The target is flavodoxin from Propionibacteriales.

Target sequence: MRALVVFESMFGNTARAADAVAQGLRGAGVEVEVVDVRAAPALLPPDLDLLVVGAPTHAFGLSRPATRTDAVRQGAPPERAVTGIREWLESLEVPSGSATPLLAAFDTHATRVRWSPWSASSSIAKVAARRGLGCDARLGLVVDDVAGPLVDGERERAVDFGAALAARCRSRSARPG

Starting minibinder sequence: MSEEEKLKNEIIEDLKKYADDEEMEEQLEKFIKSLNSKQFKNFLKLYREFRQGKILELSIPPD

Folding the sequences together gives this model.
Amino acid sequence: MRALVVFESMFGNTARAADAVAQGLRGAGVEVEVVDVRAAPALLPPDLDLLVVGAPTHAFGLSRPATRTDAVRQGAPPERAVTGIREWLESLEVPSGSATPLLAAFDTHATRVRWSPWSASSSIAKVAARRGLGCDARLGLVVDDVAGPLVDGERERAVDFGAALAARCRSRSARPG
Amino acid sequence: MSEEEKLKNEIIEDLKKYADDEEMEEQLEKFIKSLNSKQFKNFLKLYREFRQGKILELSIPPD
């Protein structure tokens, strides 16, 4: 069973969350590649069982050039502002004749903005649906501040999410998306 | 219209550019217009921090 984890991270928190999800997947015997969105493939690999997409919540969802510029102003590396998960998903090619993978989404969001009906993971689900990829699971993770860290217990939640995704893929491997 | 209503409308128009689609634009407008004065004052503090680049995300505060 093979998974790809694609993440966007301005300050490293979402990257650490992606690593924790991957740890949970690998602990359940899944072959996992973890890729920064800047290096993500333009063509969805045809033999994936699971795609996991993670991003920080900006405004009400996935980042945009303006909010990534704000992140650079706050100390994020400028190279991380060049692109994001929204741009990647919008241009992603899904190969014809291949079964689509299960899709899971996760986001990071700050402690003081805990309640919102909108998040990066909900935006991932919407944008991915336009590409024919239905979202099967979502997780929101809390960071202490813009620069993090992840709040105590959130890394464990990400590991548990990865393990749960592995179990879902096994139970549904004969009927991919 | 009141000063609060005028300010709500200005903020709605500013924030619509961060919406994923037209449905979300309508939901955002409906939600902000439904805020009572206390809720709106709390939201306005977060909105100003967002515009200053001090935070990267907005929430709609509970009661």

All structures and outcomes here are computed predictions, with nothing measured in a lab.

What happens with methionine in place of the binder's Leu56? Predicted affinity is about the same as for the starting design, which remains the reference, meaning the best design so far. Both loop residues rest against the target's His58, Asp70 and Ala71 and form a backbone hydrogen bond with its Ala59. Methionine loses contact with target Val146, but otherwise seems an adequate hydrophobic substitute.

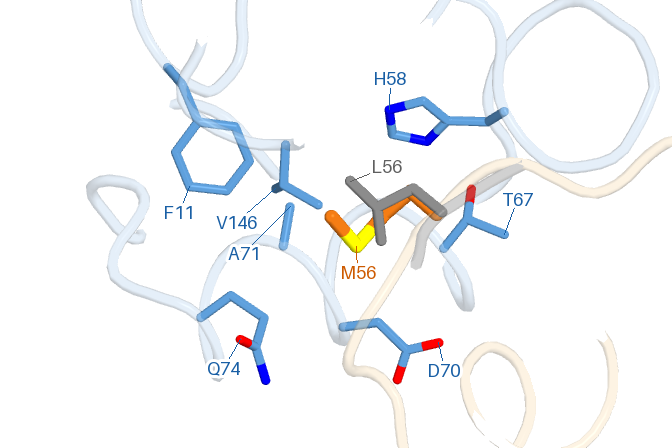
Methionine in place of Leu56 near target His58, Asp70, Ala71 and Val146, with the old side chain gray, the new one orange and target residues blue. Throughout, dashed lines are the polar contacts of just the one model drawn; a bond that most other predictions lack is treated as absent in the text.

How does the binder fare with tyrosine in place of Asp21 and serine in place of Gln27? Its predicted affinity is far lower. In the reference, loop residue Asp21 forms a salt bridge with target Lys126, while Gln27, in the second helix, grazes target Trp118. The mutant cannot be placed reliably on the target. Losing the charge pair is a plausible cause, though the changes are not tested separately.

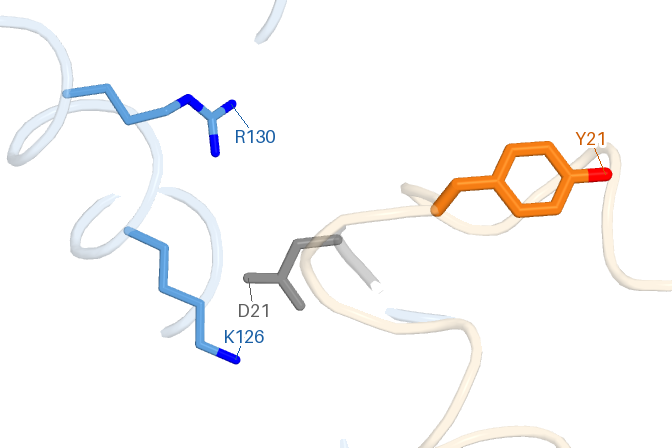
Tyrosine in place of Asp21, with target Lys126 and Arg130.

What about tryptophan in place of Phe50 and lysine in place of Glu57? Predicted affinity is lower, and how this mutant sits is uncertain. Phe50, in the binder's third helix, lies against target Ala59 and Thr67. Loop residue Glu57 nestles among target residues including Thr57, His109 and Val113, and hydrogen bonds to the backbone of target Ala110. A bulkier ring or a reversed charge could disturb this fit.

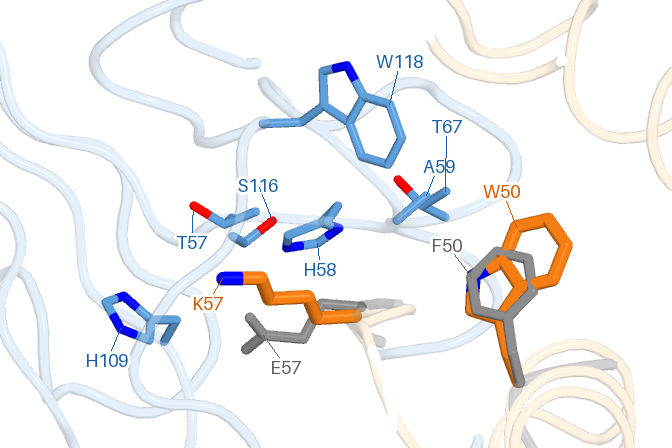
Tryptophan in place of Phe50 and lysine in place of Glu57, with target Thr57, Ala59, Thr67 and His109.

Does it matter if the binder has valine in place of Ala19 and serine in place of Leu56? This pair of loop changes gives far lower predicted affinity, with no dependable bound arrangement. Ala19 normally hydrogen bonds through its backbone to target Arg64. Branched valine might distort that loop, while small, polar serine probably cannot cover the surface that leucine occupies.

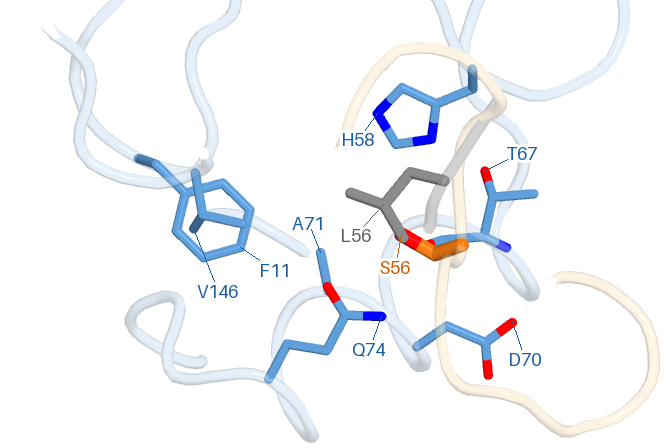
Serine in place of Leu56, with target His58, Asp70, Ala71 and Val146.

What follows from glutamate in place of Met24 and threonine in place of Leu56? Predicted affinity is again far lower. Met24, in the binder's second helix, leans on the target's aromatic Phe60 and Trp118, where burying a charge would probably be costly. Threonine also offers less hydrophobic surface than leucine. The mutant's position is unresolved, so either change or both could be responsible.

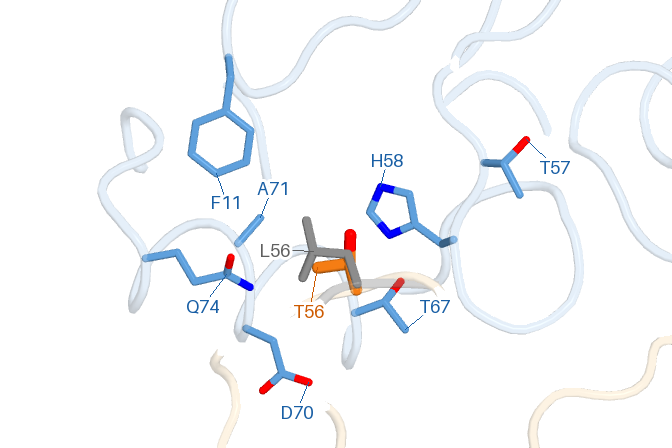
Threonine in place of Leu56, with target His58, Asp70 and Ala71.

How do leucine in place of Tyr18 and methionine in place of Gln27 compare with the reference? The mutant has lower predicted affinity. Tyr18, in the first helix, presses against target Ala59 and Thr67, whereas leucine only brushes target Ala59 and Arg64. The binder's neighboring Lys17 also loses its backbone hydrogen bond to Arg64. Met27 makes fuller contact with target Trp118, so the losses around position 18 look like the likelier cause.

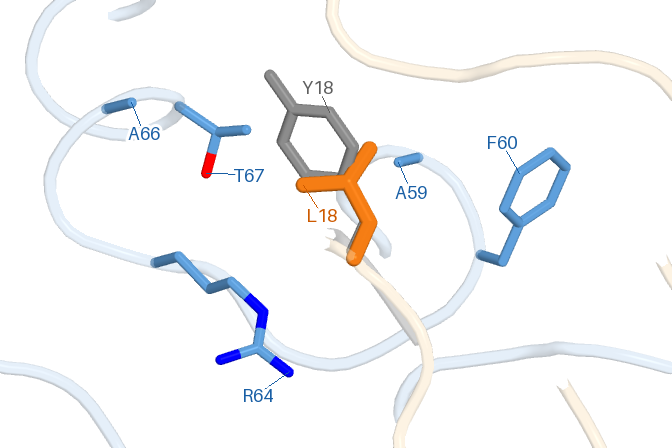
Leucine in place of Tyr18, with target Ala59, Arg64 and Thr67.

What is the effect of serine in place of Asp20 and valine in place of Leu56? Predicted affinity is far lower, and no trustworthy complex emerges. The binder's loop residue Asp20 forms a salt bridge with target Arg86, hydrogen bonds to target Ser123 and lies against target Lys126, while its backbone bonds to target Arg130. Serine removes the charge suited to this basic patch, and valine shortens the reach at position 56, so both may contribute.

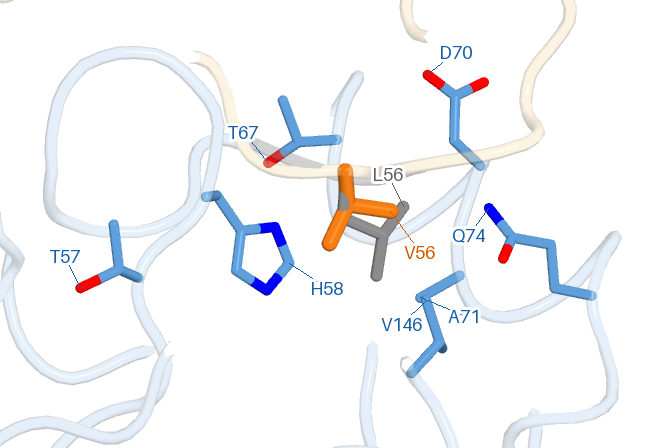
Valine in place of Leu56, with target His58, Asp70, Ala71 and Val146.

What does glutamine in place of Leu46 do? Predicted affinity is higher, and this mutant becomes the reference. Leucine, in the third helix, has no lasting contact with the target, but glutamine's amide hydrogen bonds to target Arg112. The backbone of binder Glu57 gains a bond to the same arginine, while binder Glu49 loses its salt bridge to it. The new hydrogen bonds apparently outweigh that loss.

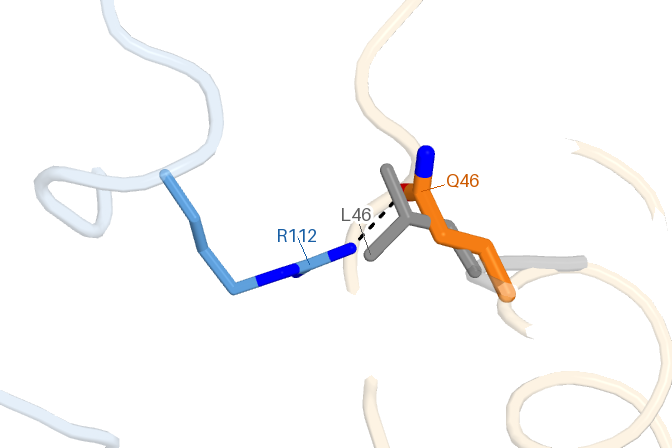
Glutamine in place of Leu46, with target Arg112.

With Gln46 carried forward, what comes of glutamate in place of Lys17 and alanine in place of Phe31? Together they give higher predicted affinity, and both enter the reference. In the first helix, Lys17 by now only skims target Arg64, whereas Glu17 hydrogen bonds to it through the backbone. Binder Tyr18 trades contact with target Thr67 for Arg64. In the second helix, Phe31 has no consistent target contact, and Ala31 just reaches target Trp118. The binder may be settling differently, but neither change can take the credit alone.

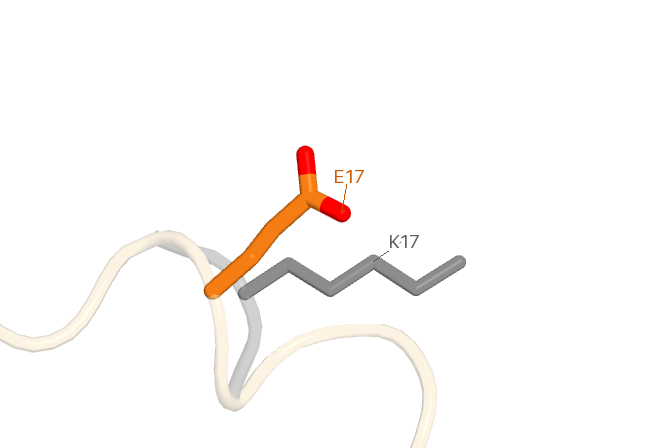
Glutamate in place of Lys17, with no target residue near enough to be drawn.

How does asparagine in place of Asp20 turn out? Predicted affinity is lower. Asparagine hydrogen bonds to target Arg86 and Ser123 and keeps the backbone bond to target Arg130, but the salt bridge and the contact with target Lys126 disappear. Because the two side chains are so alike in shape, the result suggests that the negative charge itself matters.

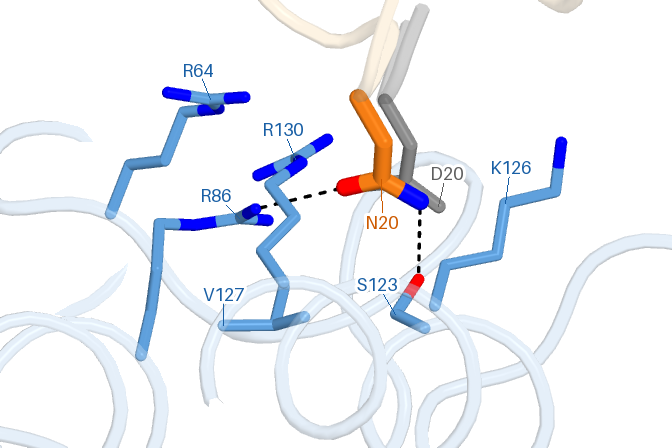
Asparagine in place of Asp20, with target Arg86, Ser123, Lys126 and Arg130.

What if the binder carries phenylalanine in place of Gln27 and serine in place of Glu57? The result is lower predicted affinity. Phenylalanine still touches target Trp118 but cannot make the hydrogen bond that Gln27 now forms with it. Serine meets target His58 and keeps the backbone bond to target Arg112, yet gives up the target's Thr57, His109, Ala110 and Val113. Binder Glu17 and Tyr18 also let go of target Arg64, and new contacts by binder Tyr18 and Leu56 apparently do not compensate.

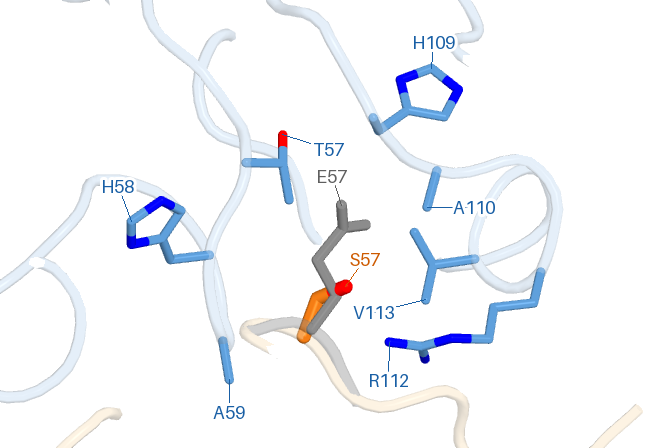
Serine in place of Glu57, with target His58, Ala110, Arg112 and Val113.

Does arginine in place of Glu17 make a difference? Predicted affinity is essentially unchanged, and the reference keeps glutamate. Either residue hydrogen bonds to target Arg64 through its backbone, which may explain why reversing the charge matters so little. It also suggests that the earlier gain with Glu17 and Ala31 does not depend on a negative charge here.

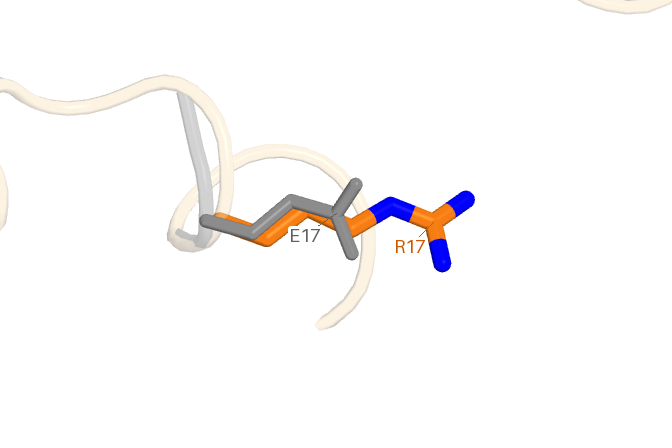
Arginine in place of Glu17, with no target residue close enough to appear.

Where do glutamate in place of Ala19 and glutamate in place of Leu58 lead? They lead to far lower predicted affinity, and the mutant finds no convincing position on the target. In the reference, the backbone of Ala19 bonds to target Arg64, and loop residue Leu58 rests on target Phe60. A carboxylate is a poor substitute for leucine beside an aromatic ring, although disruption at position 19 could also contribute.

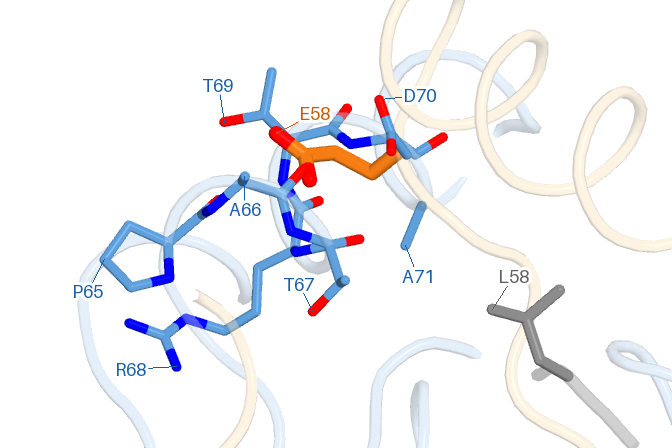
Glutamate in place of Leu58, with the mutant laid onto the earlier design's pose and target Pro65 through Ala71 drawn.

How about serine in place of Lys54 and aspartate in place of Glu57? Predicted affinity stays about level, so neither change is kept. Loop position 54 bonds to target Gln74 through its backbone with either side chain. The shorter Asp57 loses the target's Thr57, His109 and Ala110, but stays against its Val113 and forms a salt bridge with its Arg112, perhaps an even exchange.

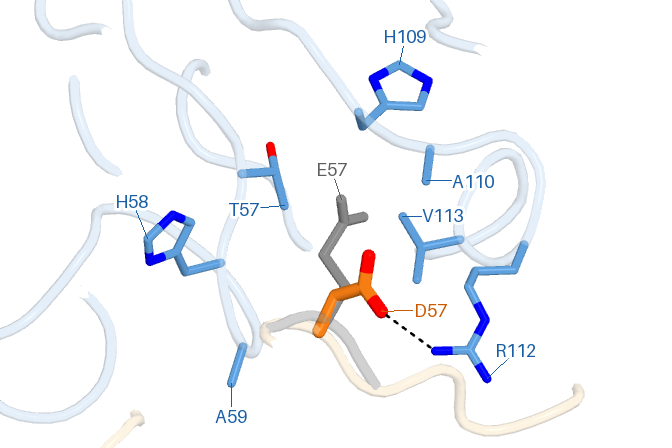
Aspartate in place of Glu57, with target His109, Ala110, Arg112 and Val113.

What does methionine in place of Leu28 bring? There is no appreciable shift in predicted affinity, and the reference stands. From the second helix, both side chains lie against target Phe60 and Trp118, although binder Gln27 loses its hydrogen bond to Trp118 in the mutant. This aromatic patch seems to accept more than one hydrophobic shape.

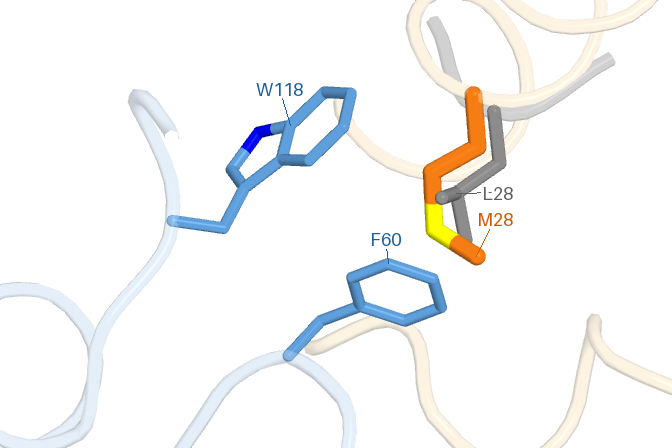
Methionine in place of Leu28, with target Phe60 and Trp118.

What results from glutamate in place of Gln27 and isoleucine in place of Leu28? Predicted affinity is higher, and the reference takes on both changes. Like glutamine, Glu27 touches and hydrogen bonds to target Trp118, while Ile28 keeps leucine's contacts with target Phe60 and Trp118. Elsewhere, binder Glu57 gains contact with target His58. A carboxylate may accept the tryptophan's hydrogen bond more readily, or isoleucine may fit more snugly, but such similar contacts do not settle the reason.

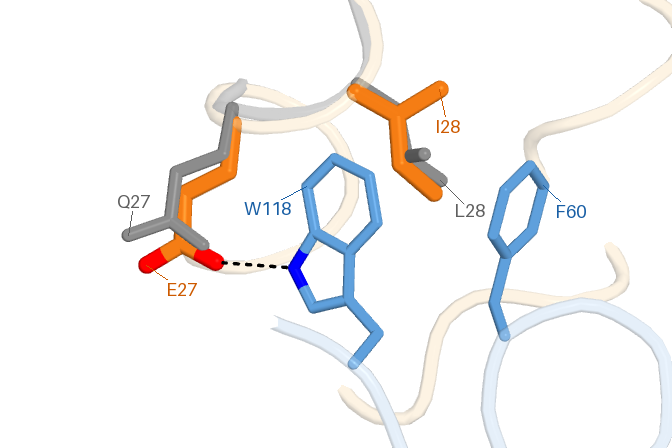
Glutamate in place of Gln27 and isoleucine in place of Leu28, with target Phe60 and Trp118.

How does the binder respond to glycine in place of Asp20? Predicted affinity is far lower, so aspartate stays. Glycine loses the contacts with the target's Arg86, Ser123, Lys126 and Arg130 and merely grazes its Arg64. Other contacts rearrange, with binder Tyr18 leaving target Ala59 and binder Glu27 no longer resting against target Trp118. Removing the side chain and loosening the loop may explain why glycine costs more than asparagine.

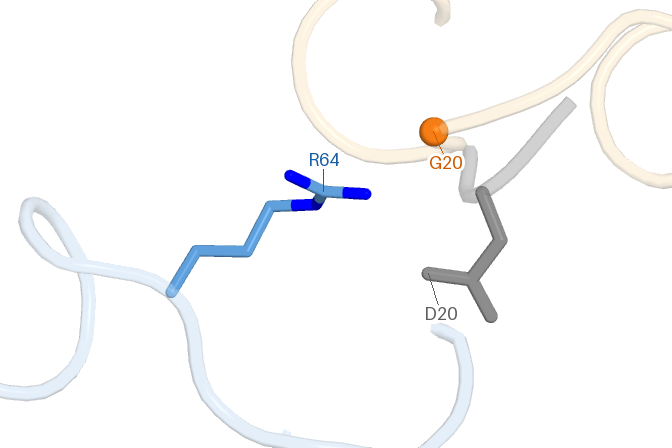
Glycine in place of Asp20, with the old binder laid onto the new pose and target Arg64 drawn.

The best design overall has glutamate in place of Lys17, glutamate in place of Gln27, isoleucine in place of Leu28, alanine in place of Phe31 and glutamine in place of Leu46. Its predicted affinity is far higher than the starting design's, and its interface is modelled with confidence.

Final sequence: MSEEEKLKNEIIEDLKEYADDEEMEEEIEKAIKSLNSKQFKNFLKQYREFRQGKILELSIPPD

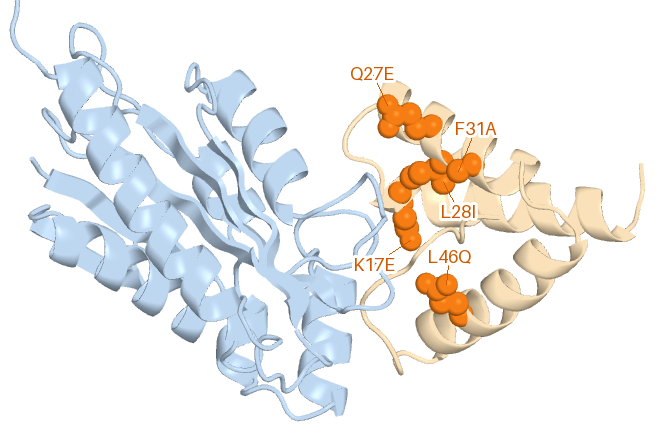
The whole final complex, with the target pale blue, the binder pale orange and side chains that differ from the start shown as orange spheres.

Against this flavodoxin, the predictions favor negative charge at the basic patch formed by target Arg86, Lys126 and Arg130. Binder Asp20 has the clearest support, since replacing it alone with asparagine or glycine lowers predicted affinity, and Asp21 probably helps beside it. At binder position 46, glutamine that can hydrogen bond to target Arg112 is preferred to leucine.

The predictions also favor hydrophobic cover for target Phe60 and Trp118, supplied by binder Leu15, Met24, Ile28, Leu58 and Ile60, with Glu27 adding a hydrogen bond. The benefit of Glu27 and Ile28 is seen only as a pair, as is that of Glu17 and Ala31. Around target His58 and Ala59, the favored binder keeps aromatic Tyr18 and Phe50, leucine or methionine at 56, and an acidic residue at 57. Binder positions 17 and 54, which bond through the backbone, appear more tolerant.

Beyond losing Asp20, the changes to avoid are charges at binder positions 24 and 58, short side chains at 56, lysine or serine at 57, and larger residues at 19. These cautions are less certain, because each comes from mutants that carry a second change.